Designing a minibinder for a GNAT family N-acetyltransferase

Target, a GNAT family N-acetyltransferase: MEGRVRPATSHDAAAISRVVIAALRESNSQDYSPDVIAQVERSFAPEVVCALLDQRKVFVAMRGENITGTASLDRDVVRSVFVDPAYQGCGIGRQLMDVIHATAASAGLGALRVPSSVTAEKFYAALGYRKIRDAFHGTERTIVMEKLL

Starting binder: GDDDEEEEEEEEEEEEAKQIVNEAFEEFRERAIKAKSDEERRELKEEAERSAMEKFRERGFSPKIVAKYHKQFRDRIFLALFLVENSPLFLENQ

Co-folded model of the target and the binder:
């Protein structure tokens, strides 16, 4: 019932991959062909997650033995925040971000940045992030937001 | 028949285009994971697209095949970078 957040290990790579892929399908299946989604899924096998574990501080949210979400800290940038669609609305994203913020503060960081999607902007704003600029990738807008720690 | 030969040639072009896209994407992904900045990853994206389009031109694929697999390649690159660079957090009161 109550979830917890812990650092990820390489043994979590397959479960993290599944959560990311589930979230991708839920939010992007209407914008991209099934072939594109399937090809991205095959290319984000657990090997990719292991490589990210070597470069970033990666956390997982747990509910029982199930991994229900992930978030990472790449120096002072929050990246790859995903919650399993089946567990949305349960406060998991906030739990992950609480750990990210504590980790950043302990590391002496003065600020964090997050390249947010348009739909996630309100979530990060509620956590004290403020927009500092837009970035565009074709027609897609990413909102770079910053939180002072 | 004539229709069968055209259909077989188009299927062969499509399979070659898929192979080119798959190989280009895997090379991009391997390098993008090792990249140390968002700018470097964007440069890798541009390089990968340029390389794939050059191979399409060298093979002489029909405009239909080029348009289809160019779009598919760009979408695949975008989604891959989205997963690595962004924090989309999919939604409704996380």

All structures and effects described here come from computation, not from experiment.

Mutant 1. I33V, A80P, L89F and L91I together are predicted to impair binding. Neither this mutant nor the starting binder settles into a reliable pose, so contacts cannot explain the result. Proline at position 80 may disrupt the binder's third helix. The start remains the running best.

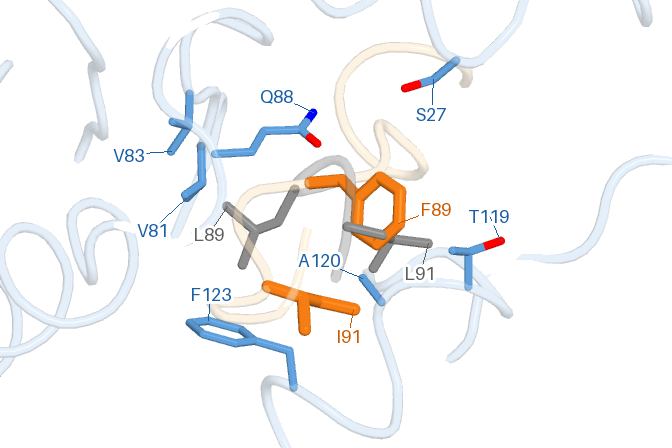
L89F and L91I near target V81, V83, A120 and F123, with old side chains in gray, new ones in orange and target residues in blue. Each close-up shows one of several predicted models, with close polar atoms joined by dashes; the description keeps to bonds found in a majority of the models.

Mutant 2. With E26K, K34M, D75G and L79M, the binder underperforms in silico. Its placement on the target is still uncertain. Glycine tends to destabilize helices, making D75G in the third helix one possible cause. The mutations are dropped.

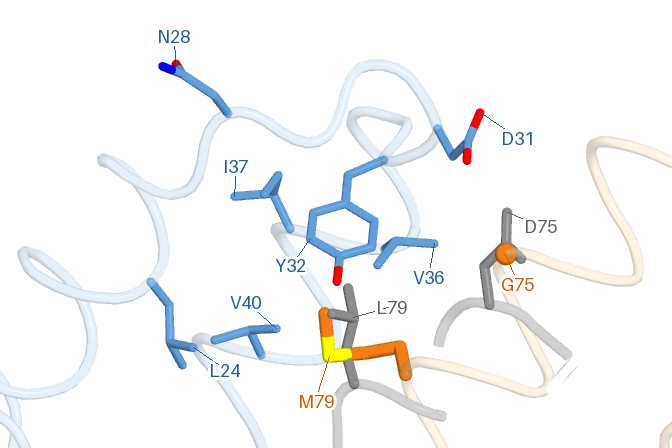
L79M and D75G with target L24, Y32, V36 and V40.

Mutant 3. The combination of F25L, E26L, Q72L and F78L is expected to reduce affinity. Leucine suits the first and third helices, where these positions lie, but no dependable interface forms to show what is lost. The start is kept.

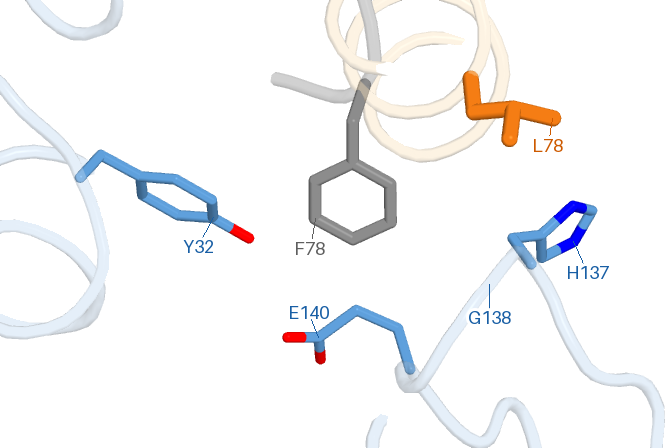
F78L with target Y32, H137 and E140.

Mutant 4. L89F and F90Y leave predicted binding about the same. Both enlarge side chains in the binder's C-terminal loop without producing a well-defined pose, and neither is carried forward.

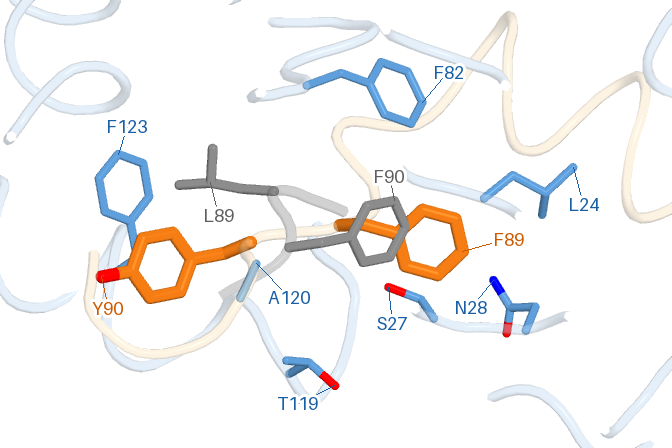
L89F and F90Y with target L24, N28, F82 and F123.

Mutant 5. A binder carrying I33L and E85R is predicted to bind worse. One mutation reshapes a hydrophobic residue in the first helix, and the other reverses a charge at the end of the third. The pose is too uncertain to assign blame, and both are discarded.

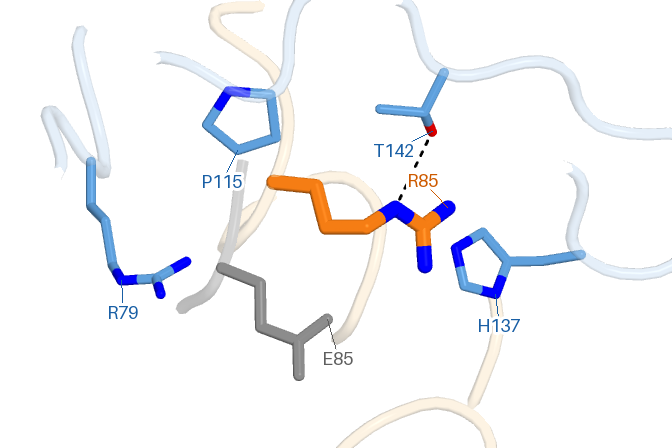
E85R with target R79, P115, H137 and T142.

Mutant 6. D75K, L83G, N86Q and E92S give a design predicted to bind more weakly. They reverse a charge and remove a hydrophobic side chain in the third helix, and swap polar residues in the loop. There are again no trustworthy contacts to interpret, and the start stays the running best.

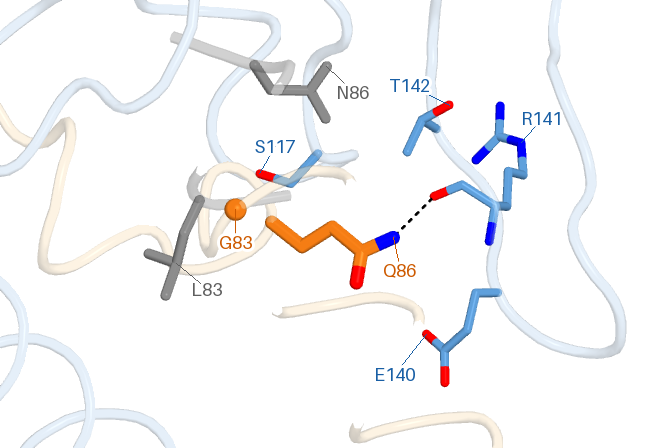
N86Q and L83G with target S117, E140 and T142, the old binder laid onto the new pose.

Mutant 7. F90L with E92I makes no appreciable difference in silico. Trading a ring and an acid for aliphatic side chains in the loop leaves the pose unresolved, so the pair is set aside.

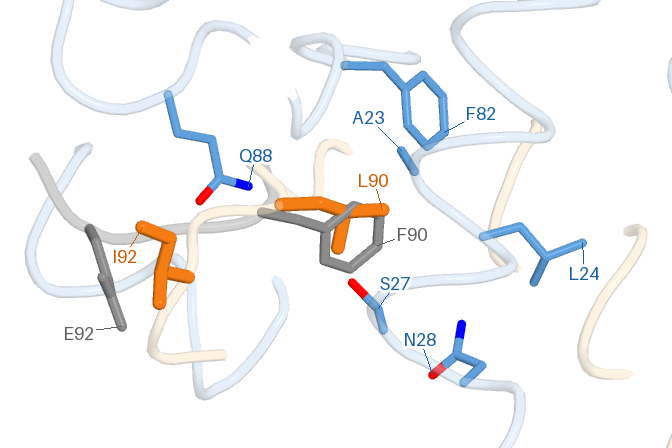
F90L and E92I with target A23, L24, S27 and F82.

Mutant 8. R42Y and R76Q are predicted to improve binding, and this mutant becomes the running best. A credible pose now appears. Q76, in the binder's third helix, rests against V36 and Q39 on a target helix, while Y42, in the second helix, makes no lasting contact. A neutral glutamine may suit this partly hydrophobic surface better than arginine does, though the two mutations cannot be separated.

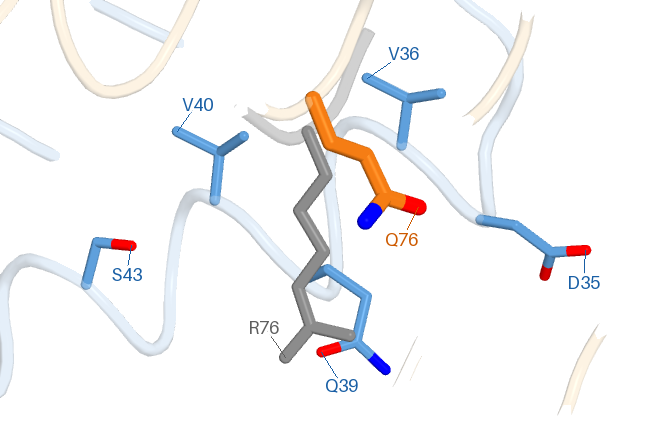
R76Q with target V36, Q39 and V40.

Mutant 9. The loop mutations N86K, S87G, P88G and L91N are expected to enhance affinity greatly, and all are carried forward. Like the asparagine before it, K86 hydrogen-bonds to target T142 and pairs backbones with target S80. G87 gives up the serine's hydrogen bonds to the backbone of target V78 and R79, keeps its bonds to P115 and Y124, and adds a backbone bond to V81.

Meanwhile, G88 loses the proline's packing on target F82 and its bond to S117, and N91 only grazes target T119, whereas the leucine lay against target E26, P85 and Q88. Elsewhere, binder Y42, Q76 and F82 gain packing on target H137, V40 and F82, respectively. The flexible glycines may let the loop fit the target backbone more closely, but no single mutation can take the credit.

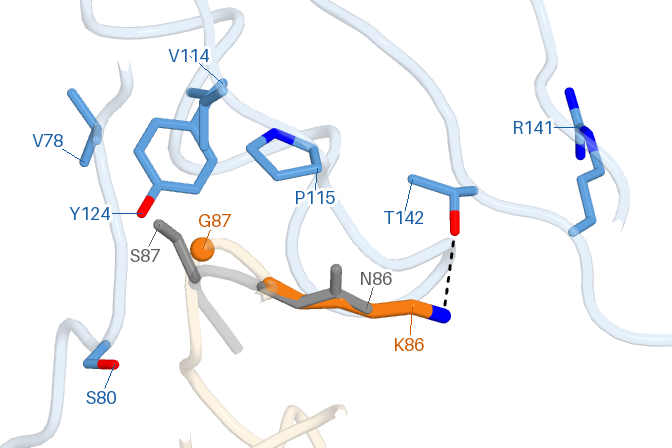
S87G and N86K with target S80, P115, Y124 and T142.

Mutant 10. L79I and K86I are predicted to impair binding severely. I79 touches the same target residues as the leucine, L24, Y32 and V40, so its contacts explain little. I86 keeps the backbone pairing with target S80 but loses the hydrogen bond and packing at T142, and the binder's F82 no longer packs on the target's F82. Losing a polar partner for T142 is a plausible cause, as is a poorer helical fit for the beta-branched I79. Mutant 9 remains the running best.

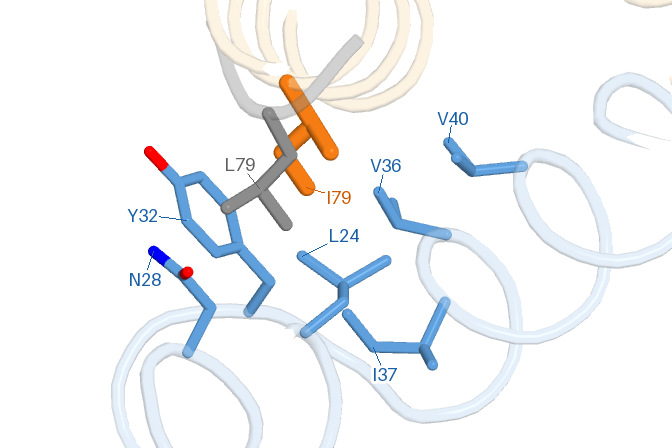
L79I with target L24, Y32, V36 and V40.

Mutant 11. Adding Q72M, Q76L, G88W and F90Y yields a binder that underperforms in silico and is not kept. M72 only brushes target V36, on which the glutamine packed, and L76 loses target V40. W88 makes broad new contact, including target V81, F82, V83 and F123. However, Y90 leaves the phenylalanine's site on target A23, L24, S27, N28 and F82, and lies against target Q88 instead. The bulky tryptophan may rearrange the loop at a greater cost than its packing repays.

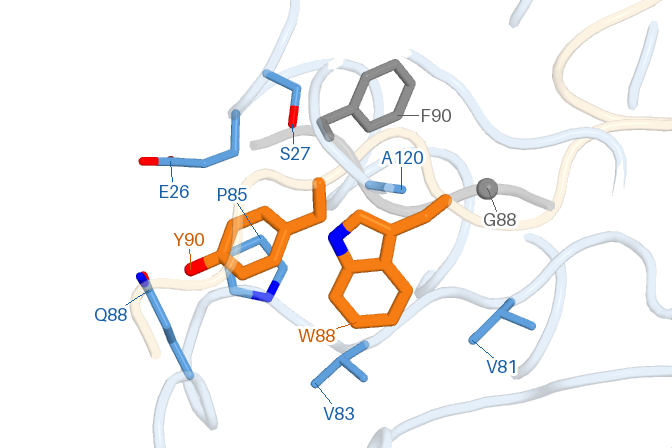
G88W and F90Y with target S27, V81, V83 and Q88.

Mutant 12. With R41M and L79Y, the design is predicted to bind far more weakly. M41 removes a positive charge near target R56 and R79, which should relieve repulsion, but makes no stable contact. Y79 keeps the leucine's partners, adds target N28, V36 and I37, and hydrogen-bonds to the N28 backbone. Elsewhere, binder I33 loses its backbone bond to target Q55. The richer contacts do not explain the decline, though the larger ring may shift the binder's helices. Mutant 9 stands.

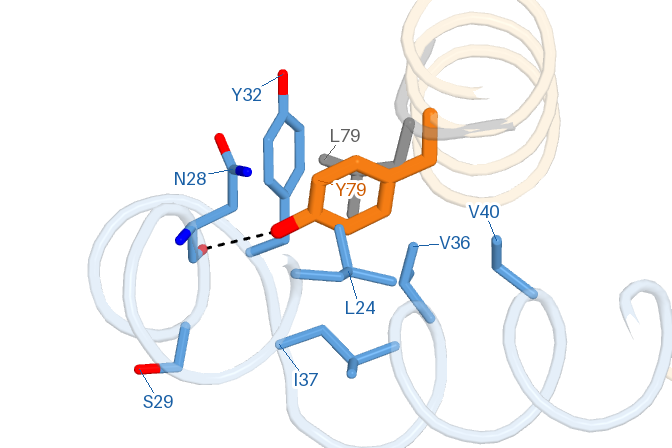
L79Y with target L24, N28, Y32 and I37.

Mutant 13. A80F with E85M outperforms the running best in silico and replaces it. The alanine lightly touched target V40 and S43, and F80 extends that light contact to the hydrophobic F44 and V48. M85 loses the glutamate's salt bridge with target R79 but keeps the backbone hydrogen bond. Target E140 gains a salt bridge from binder K86 and a hydrogen bond from binder Y42. Removing the acid next to K86 may free the lysine for this pairing, although A80F could also contribute.

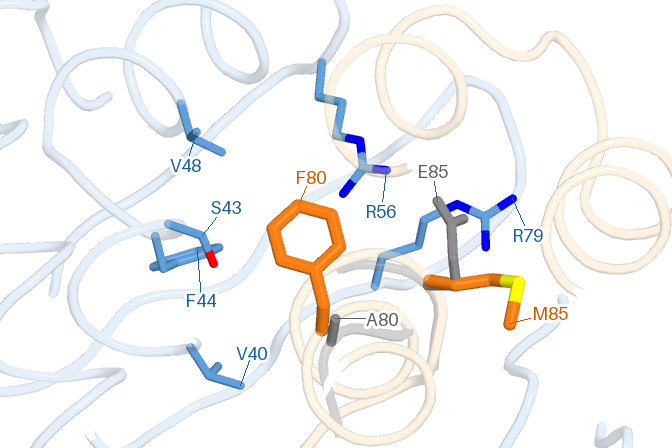
E85M and A80F with target F44, V48, R56 and R79.

Mutant 14. R74A and L89G have essentially no effect on predicted affinity. Position 74, in the third helix, has no persistent target contact either way. G89 gives up the leucine's packing on target V81, A120, F123 and Y124 but retains the backbone bond to V81, suggesting that the main chain matters more here. Mutant 13 stays the running best.

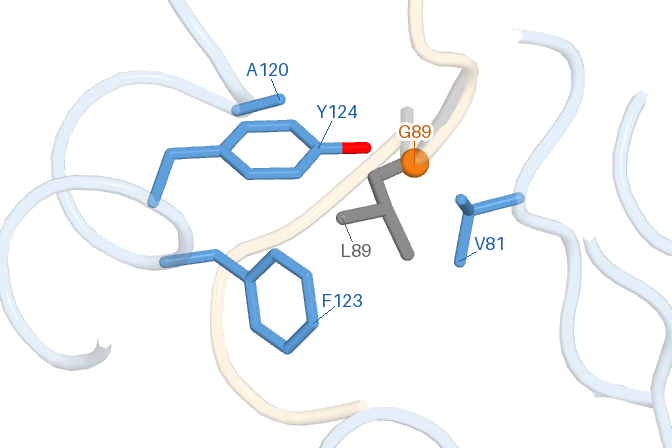
L89G with target V81, A120, F123 and Y124.

Mutant 15. F78K combined with L89G performs about the same in silico and is not adopted. K78 only skims target Y32 and E140, where the phenylalanine packed, and G89 again keeps just its backbone bond. Binder F90 shifts from target A23 and L24 toward V81. Neither replaced side chain seems essential, though opposing effects could cancel.

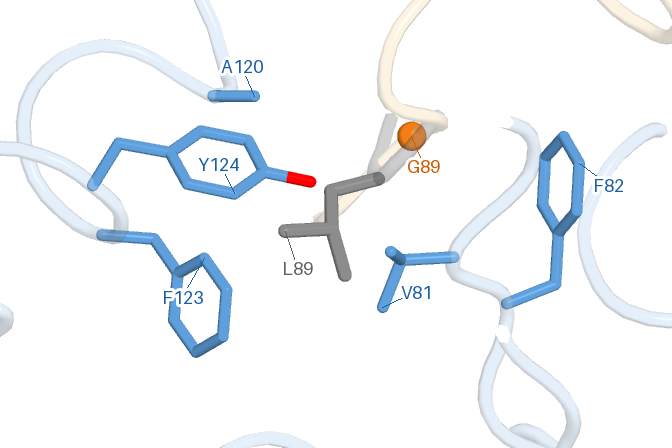
L89G with target V81, F82, A120 and F123.

The overall best is mutant 13, which carries R42Y, R76Q, A80F, E85M, N86K, S87G, P88G and L91N. It has a well-defined modelled interface and is predicted to bind far more tightly than the start.

Final binder: GDDDEEEEEEEEEEEEAKQIVNEAFEEFRERAIKAKSDEERYELKEEAERSAMEKFRERGFSPKIVAKYHKQFRDQIFLFLFLVMKGGLFNENQ

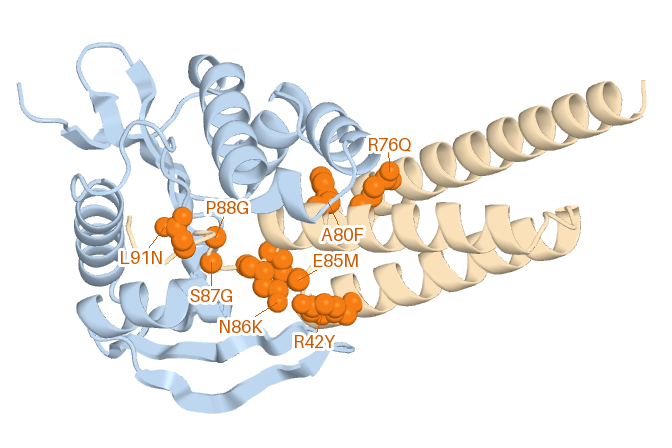
The final complex, with the target in pale blue, the binder in pale orange and side chains that differ from the start as orange spheres.

The predictions favor a binder whose third helix covers the target's hydrophobic surface. Leucines at binder positions 79 and 83 meet target V20, L24, Y32, V40 and F44, binder F82 meets target F82, and a neutral Q76 lies on target V36, Q39 and V40. Binder F80 and M85 are favored as a pair.

In the following loop, the predictions favor backbone hydrogen bonds to target S80, V81 and P115, with glycines at binder positions 87 and 88. Binder K86 supplies a polar, positive partner for target T142 and E140, the latter shared with binder Y42. Binder F90 covers target L24 and F82, while the side chains at binder positions 78 and 89 appear more dispensable.

The changes to avoid, each seen only alongside other mutations, are isoleucine or tyrosine at binder position 79, a hydrophobic residue at 86, and tryptophan at 88 together with tyrosine at 90. On this target, extra contacts alone do not ensure better predicted binding.